# Designing a nanobody against a carrier domain-containing protein

Target, a carrier domain-containing protein (possibly a single domain of it): MTERDTALPAIDPALRERMVEGICALLPHVLKREVTGATADTTLMEALGMSSTSGLELILELEERLDLEISVEELGRDDFGTVGTLADYVAGNLLPEA

Starting nanobody, numbered sequentially along the chain: QVQLVESGGGSVQAGGSLRLSCAASGSTLSTYRMAWFRQAPGKGREGVAVIFTRARYADAVKGRFTISQDNAKNTLYLQMNSLKPEDTAMYYCAAVDPFKVPGGSLRPGDFEYWGQGTQVTVSS

Predicted structure:
Amino acid sequence: MTERDTALPAIDPALRERMVEGICALLPHVLKREVTGATADTTLMEALGMSSTSGLELILELEERLDLEISVEELGRDDFGTVGTLADYVAGNLLPEA
Amino acid sequence: QVQLVESGGGSVQAGGSLRLSCAASGSTLSTYRMAWFRQAPGKGREGVAVIFTRARYADAVKGRFTISQDNAKNTLYLQMNSLKPEDTAMYYCAAVDPFKVPGGSLRPGDFEYWGQGTQVTVSS
Repeated sequence: MTERDTALPAIDPALRERMVEGICALLPHVLKREVTGATADTTLMEALGMSSTSGLELILELEERLDLEISVEELGRDDFGTVGTLADYVAGNLLPEA
Repeated sequence: QVQLVESGGGSVQAGGSLRLSCAASGSTLSTYRMAWFRQAPGKGREGVAVIFTRARYADAVKGRFTISQDNAKNTLYLQMNSLKPEDTAMYYCAAVDPFKVPGGSLRPGDFEYWGQGTQVTVSS
């Protein structure tokens, strides 16, 4: 059973939870304001008012802290739905071998 | 609280190999940036290798050492090949929440959790 022969493996719940926490912790820096009560279900654009510019800044922060490369060209508005959907997208780009 | 316990140190002749292990408990190792540091007598603690999504190595060990993880065992490894006398040091396992510090750091001050260390001695 290899990653080549199957659908992408489900994201480790502990990793997803860490990603959600990390994204929420970055929101005040990226949005340049206080952010309280954000959860995995919080919509980034609708509830938090995230723009294309602040969205890109969030991605750059994630790349720096996680030491990874995220394909911005493949990143769509659907990936910026909620904190949780972004966490899923970022974790999927980690592509673990173990 | 993350607890880290190293093992696998010992004495070996130059050119030999050792594999260090770091068993983690209290949290899931794969969600942390994990690293190996070493400290030779009279020197400061220096970074050897770090991994979260990708591995990075100090120049002195590139091509000889390999950092890896076994998530099922919640264990970090350092495979050390072609050992040299200058690799003699106390080796430490360390961990930090990747969101708490800028990425890519091999600075000891950026790591939160530390093991007690395991001695590696390379003779000849």

All structures and binding effects described here were predicted by computation rather than measured.

## 1. Tyr32Trp/Gly103Ala

The Tyr32Trp/Gly103Ala variant was computed to be favorable relative to the starting nanobody. In CDR1, tryptophan lay against target Arg18, as tyrosine had. In CDR3, Ala103 kept the glycine's main-chain hydrogen bond to target Glu64 and added packing against target Arg65 and Asp67. The new methyl group may have improved the fit, although the mutations were not tested separately. This variant became the template.

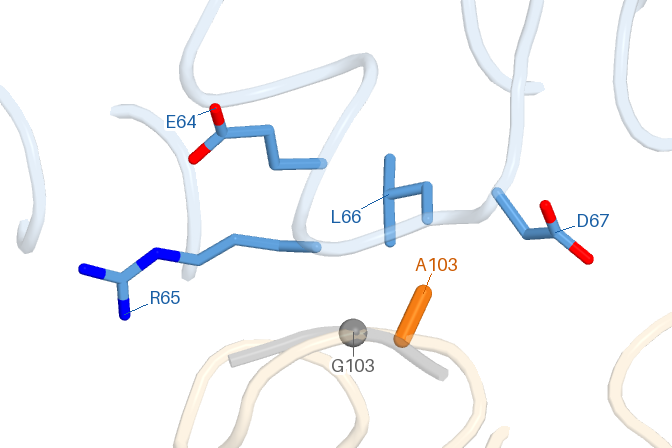
Gly103Ala near target Glu64, Arg65, Leu66 and Asp67, with the old side chain in gray, the new one in orange and target residues in blue. Only one of the repeated predictions is pictured each time, with dashes for its possible hydrogen bonds; a bond that most other predictions lack is treated as absent in the text.

## 2. Thr53Val/Val101Pro

Thr53Val/Val101Pro was computed to be unfavorable, and the template stayed unchanged. In CDR2, valine packed against target Leu94 like the threonine it replaced, while CDR3 position 101 still only grazed target Arg65. Binder Arg54 gained a salt bridge to target Asp67, but Pro98 lost its packing on target Leu66, and Ala103 its hydrogen bond to target Glu64. Proline restricts the backbone and may have shifted CDR3.

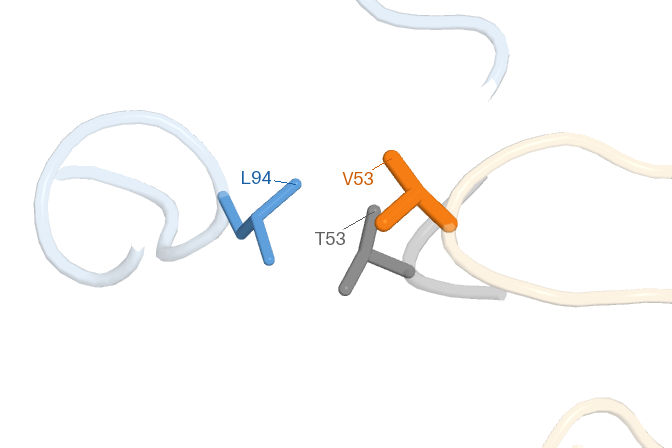
Thr53Val beside target Leu94.

## 3. Thr53Ile/Pro102Arg

Pairing Thr53Ile with Pro102Arg had an unfavorable computed effect, and neither was kept. Ile53 packed on target Leu15 and Leu68 instead of Leu94. Arg102 in CDR3, like the proline, hardly met target Glu64 despite their opposite charges. Binder Phe52 moved from target Leu94 to Leu15, and Arg54 reached target Leu68 and Glu97, but Trp32 and Pro98 lost their packing on target Arg18 and Leu66, respectively. The new contacts apparently did not compensate for those displaced.

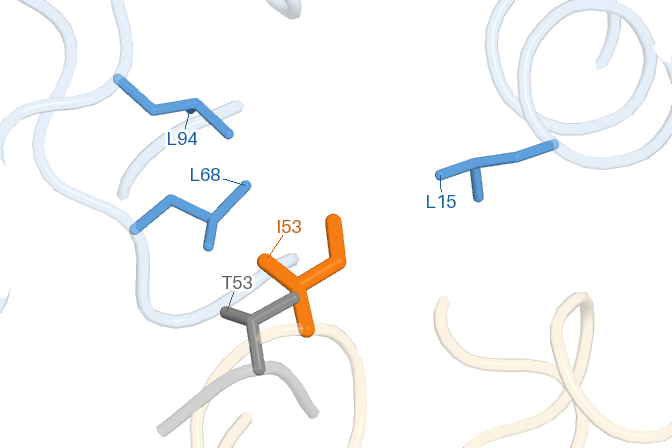
Thr53Ile with target Leu15, Leu68 and Leu94.

## 4. Phe99Tyr/Lys100Leu

Phe99Tyr/Lys100Leu was computed to be strongly unfavorable and was discarded. No reliable binding orientation emerged. In the template, Phe99 of CDR3 nestled among the helical target residues Arg18, Met19, Gly22, Leu26, Leu62 and Leu66, and its backbone hydrogen-bonded to target Arg65. Lys100 merely brushed that arginine. Burying a tyrosine hydroxyl in this largely nonpolar pocket could be costly, though removal of the lysine may also have mattered.

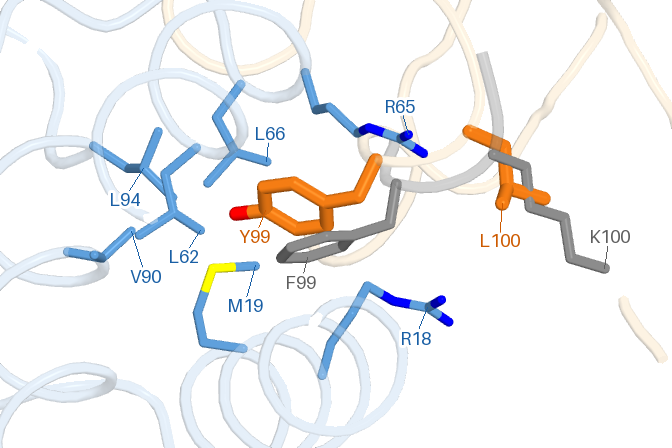
Phe99Tyr/Lys100Leu laid onto the template's pose, with target Arg18, Met19, Leu62, Arg65, Leu66, Val90 and Leu94.

## 5. Thr31Tyr/Pro102Glu

The computed effect of Thr31Tyr/Pro102Glu was unfavorable, so the template stood. Thr31 in CDR1 had packed against target Ala14, Leu15 and Arg18. Tyrosine kept the Leu15 contact and the backbone hydrogen bond to Arg18, but traded the remaining contacts, including a side-chain hydrogen bond to Arg18, for packing and hydrogen bonding with target Asp12.

Glu102 placed a negative charge near target Glu64, and repulsion may explain why neighboring Ala103 lost its hydrogen bond there. Binder Thr53 also parted from target Leu94, and Phe99 from target Arg18.

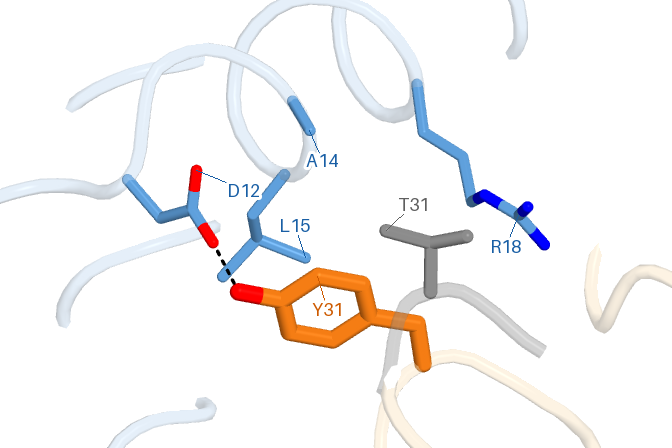
Thr31Tyr with target Asp12, Ala14, Leu15 and Arg18.

## 6. Leu29Ile/Pro102Ile

Leu29Ile/Pro102Ile was computed to be favorable and became the template. Neither leucine nor isoleucine at CDR1 position 29 made lasting contact with the target. Ile102, however, packed against target Glu64, which proline had scarcely reached. An uncharged, branched side chain can rest on a glutamate's methylene groups without repelling its carboxylate. This was the likelier source of the gain, though an indirect effect of Ile29 remained possible.

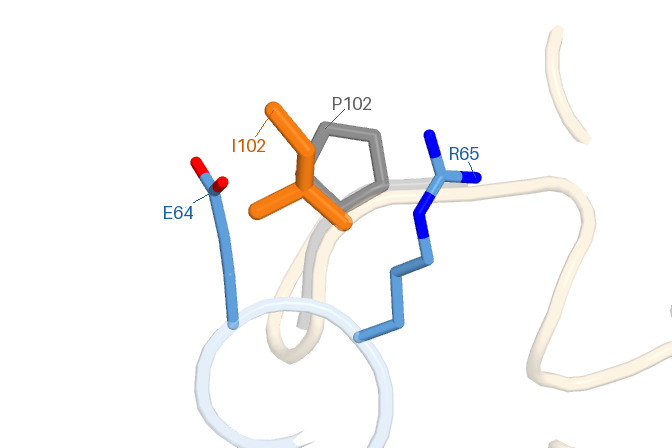
Pro102Ile beside target Glu64 and Arg65.

## 7. Phe99Gln/Ile102Tyr

With Phe99Gln/Ile102Tyr, the computed effect was severely unfavorable, and the template was retained. The complex could not be modelled with confidence. Glutamine substituted a flexible, polar amide for the ring that had filled the target's nonpolar pocket, while tyrosine replaced the isoleucine resting on target Glu64. As in variant 4, losing Phe99 was a plausible cause, but it was not isolated.

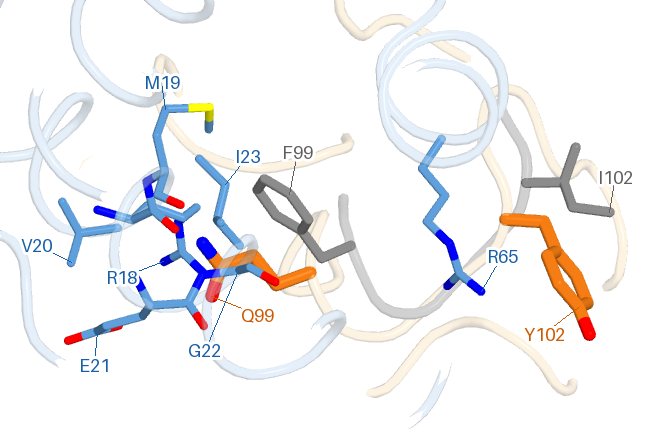
Phe99Gln/Ile102Tyr superimposed on the template's pose, with target Arg18, Met19, Val20, Glu21, Gly22, Ile23 and Arg65.

## 8. Arg54Ser/Ala103Leu

Arg54Ser/Ala103Leu was computed to be highly unfavorable and was dropped. Its placement on the target was uncertain. In the template, Arg54 of CDR2 made only glancing contact with target Asp67, whereas Ala103 packed against that residue and hydrogen-bonded to the backbone of target Glu64. Leucine may have been awkward so near the target's main chain, and serine removed a positive charge beside an acidic residue.

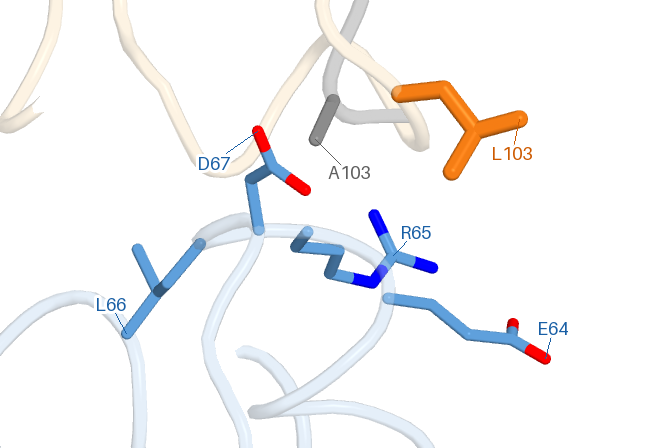
Ala103Leu with target Glu64, Arg65, Leu66 and Asp67.

## 9. Thr53Asn/Arg56His

Two CDR2 mutations, Thr53Asn/Arg56His, were computed to be strongly favorable, and both entered the template. Thr53 had only packed against target Leu94 in the preceding template. Asparagine preserved this contact and added hydrogen bonds to the backbone of target Leu66, Asp67 and Leu95. Its amide can both donate and accept hydrogen bonds, which probably suited these exposed main-chain groups better than valine or isoleucine had.

His56 replaced the arginine's salt bridge to target Asp67 with a hydrogen bond and may have shared in the gain. At target Arg18, binder Asp97 gained packing, while Thr31 lost its side-chain hydrogen bond and Pro98 its contact.

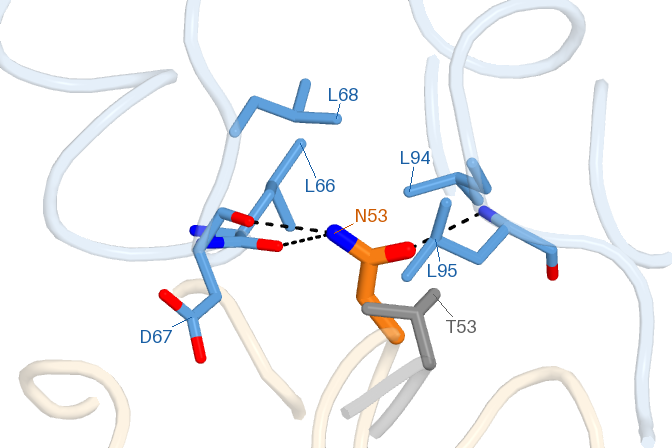
Thr53Asn among target Leu66, Asp67, Leu68, Leu94 and Leu95.

## 10. Arg33Pro/Asn53Ile

Arg33Pro/Asn53Ile was set aside after a sharply unfavorable computed result. No dependable pose was found. Arg33 in CDR1 had hydrogen-bonded to the backbone of target Arg65, and Asn53 to that of target Leu66, Asp67 and Leu95. Neither replacement side chain could form such bonds, and proline may also have distorted the nanobody's backbone.

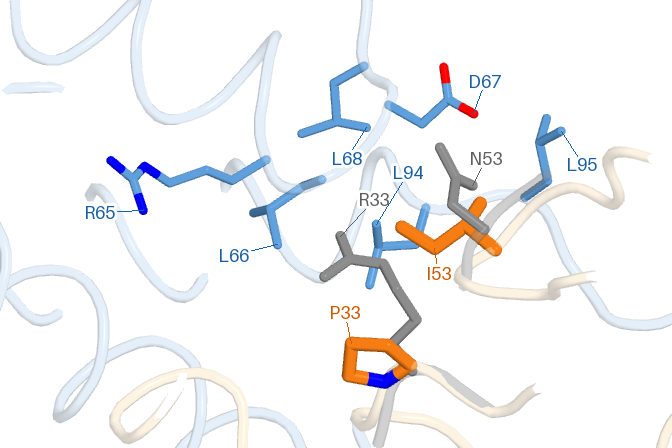
Arg33Pro/Asn53Ile laid onto the template's pose, with target Arg65, Leu66, Asp67, Leu68, Leu94 and Leu95.

## 11. Ser30Asp/Val101Ile

Ser30Asp/Val101Ile was computed to be unfavorable and was not carried forward. Ser30 in CDR1 had lightly touched target Asp12 and Leu15. Aspartate brought a like charge close to Asp12, suggesting repulsion. Ile101 remained as marginal to target Arg65 as valine had been. Elsewhere, binder Asn53 gained packing on target Leu95, and Asp97 lost its packing on target Arg18.

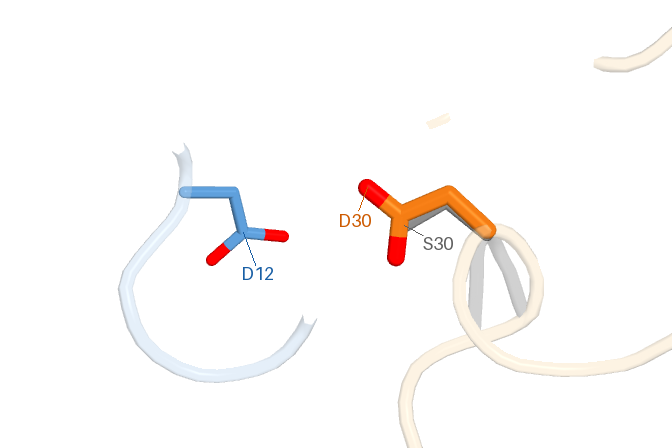
Ser30Asp beside target Asp12.

## 12. Thr31Asp/Asp97Ala

For Thr31Asp/Asp97Ala, the computed outcome was markedly unfavorable, leaving the template as it was. The variant had no well-defined binding mode. Both original residues had engaged target Arg18: Thr31 through packing and a backbone hydrogen bond, and Asp97 of CDR3 through packing and a salt bridge. Alanine could not pair with the arginine's charge, and Asp31 probably fitted poorly against target Ala14 and Leu15. An acid at position 31 evidently did not make up for these changes.

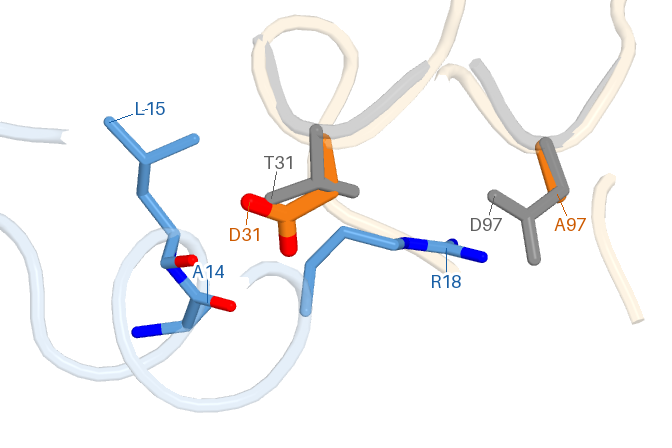
Thr31Asp/Asp97Ala overlaid on the template's pose, with target Ala14, Leu15 and Arg18.

## 13. Ser30Asn/Val101Thr

Ser30Asn/Val101Thr was computed to be favorable and was adopted as the template. Asn30 turned the serine's slight contact with target Asp12 into a hydrogen bond. Asparagine resembles the aspartate of variant 11 in size but is neutral and can donate to a carboxylate, which may explain the opposite outcomes. Thr101 still only skimmed target Arg65, so its contacts gave no clue to any contribution.

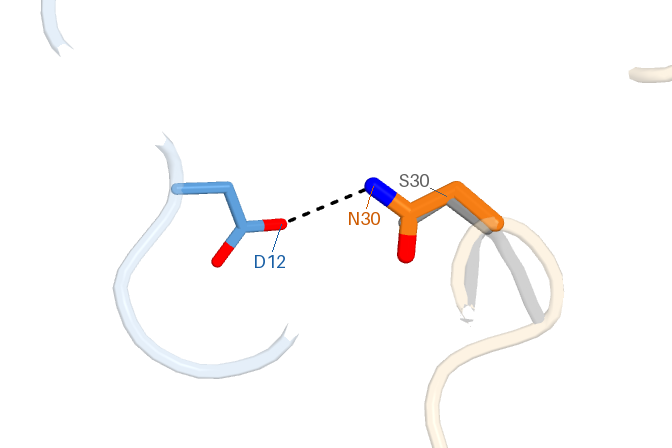
Ser30Asn beside target Asp12.

## 14. Thr28Ile/Phe52Asp

The Thr28Ile/Phe52Asp pair was computed to be very unfavorable and was rejected. Its orientation on the target could not be assigned reliably. Thr28 in CDR1 had been peripheral, just reaching target Ala14, but Phe52 in CDR2 had covered target Leu66 and Leu94. Replacing that ring with a short, charged side chain probably did more of the harm, since leucines offer a carboxylate no compensation for lost water.

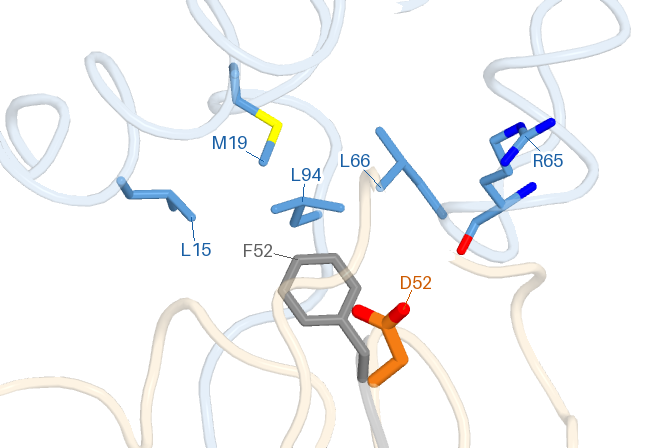
Phe52Asp laid onto the template's pose, with target Leu15, Met19, Arg65, Leu66 and Leu94.

## 15. Asn53Arg/Phe99Ile

Asn53Arg/Phe99Ile had a large unfavorable computed effect and did not replace the template. Arg53 hydrogen-bonded to the backbone of target Leu66 and Asn93 and packed on Asp67, but lacked the asparagine's bonds to target Asp67 and Leu95 and its packing on Leu94. Ile99 kept the backbone bond to target Arg65 and contacts with Gly22, Leu62 and Leu66, but no longer reached Arg18, Met19 or Leu26. A smaller hydrophobic residue thus seemed to underfill the pocket.

Although binder Arg54 gained a salt bridge to target Asp67, CDR1 loosened: Asn30 lost its bond to target Asp12, and Thr31 its packing on target Ala14 and Arg18.

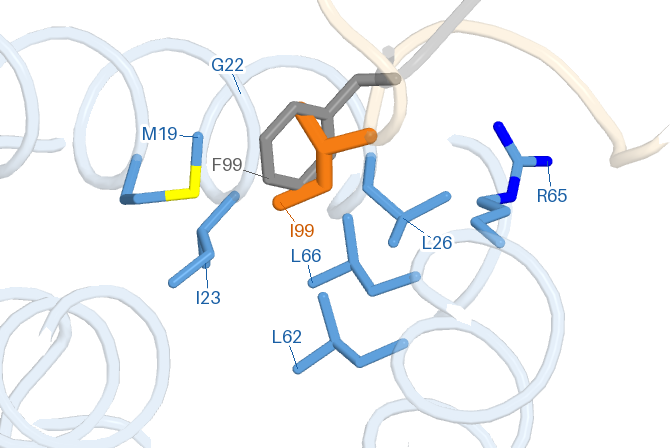
Phe99Ile among target Met19, Gly22, Ile23, Leu26, Leu62, Arg65 and Leu66.

## 16. Arg54Leu/Ala103Tyr

Arg54Leu/Ala103Tyr was computed to be strongly unfavorable, and the template was kept. Leu54 still packed against target Asp67 and Leu95 but lacked the arginine's hydrogen bond to the Asp67 backbone. Neighboring Asn53 also lost its bond to the backbone of target Leu66. Tyr103 preserved the alanine's contacts and added packing on target Glu64, so its contacts did not explain the decline. Weakened CDR2 hydrogen bonding may have contributed, but here, as in variant 8, positions 54 and 103 changed together.

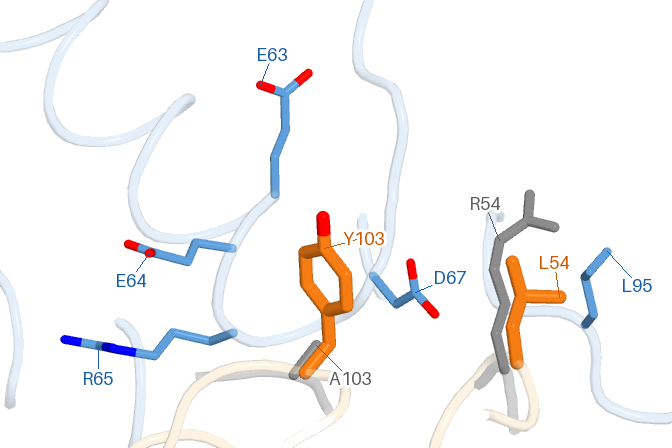
Arg54Leu/Ala103Tyr with target Glu63, Glu64, Arg65, Asp67 and Leu95.

## The final design

Variant 13 was the best overall, with a confidently modelled interface and a strongly favorable computed effect relative to the starting nanobody. It carried Leu29Ile/Ser30Asn/Tyr32Trp/Thr53Asn/Arg56His/Val101Thr/Pro102Ile/Gly103Ala.

Final sequence: QVQLVESGGGSVQAGGSLRLSCAASGSTINTWRMAWFRQAPGKGREGVAVIFNRAHYADAVKGRFTISQDNAKNTLYLQMNSLKPEDTAMYYCAAVDPFKTIAGSLRPGDFEYWGQGTQVTVSS

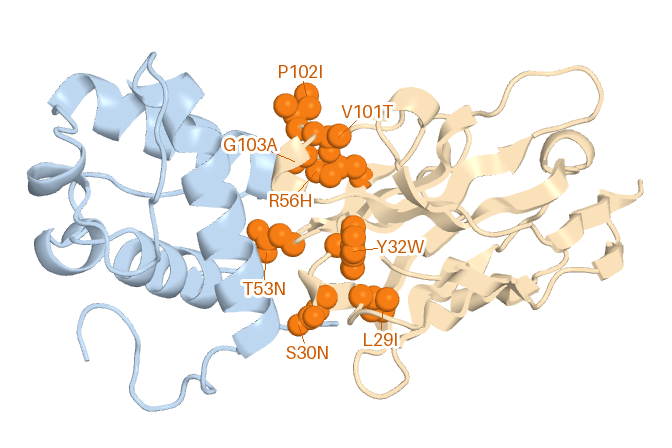
The final complex, with the target in pale blue, the nanobody in pale orange and side chains that differ from the start as orange spheres.

## What this target wants from a binder

Because mutations were tested in pairs, individual preferences remain inferences. The predictions favored a nonpolar core, with binder Phe99 filling the pocket between the target's helices, Pro98 on target Leu66, and Phe52 covering target Leu66 and Leu94. Around it they favored well-matched polar partners: Asn53, Arg54 and Arg33 for the target's exposed backbone, His56 for target Asp67, Asn30 for target Asp12, and Asp97 for target Arg18. Compact Thr31 and aromatic Trp32 also packed on that arginine, while uncharged Ile102 and small Ala103 suited the edge around target Glu64.

The predictions disfavored variants with polar or smaller replacements for the binder's phenylalanines, aliphatic residues or arginine at position 53, or acids at positions 30 and 102 facing the target's own acids. They also argued against replacing binder Thr31, Arg33, Arg54 or Asp97, or enlarging Ala103, at least in the combinations tried.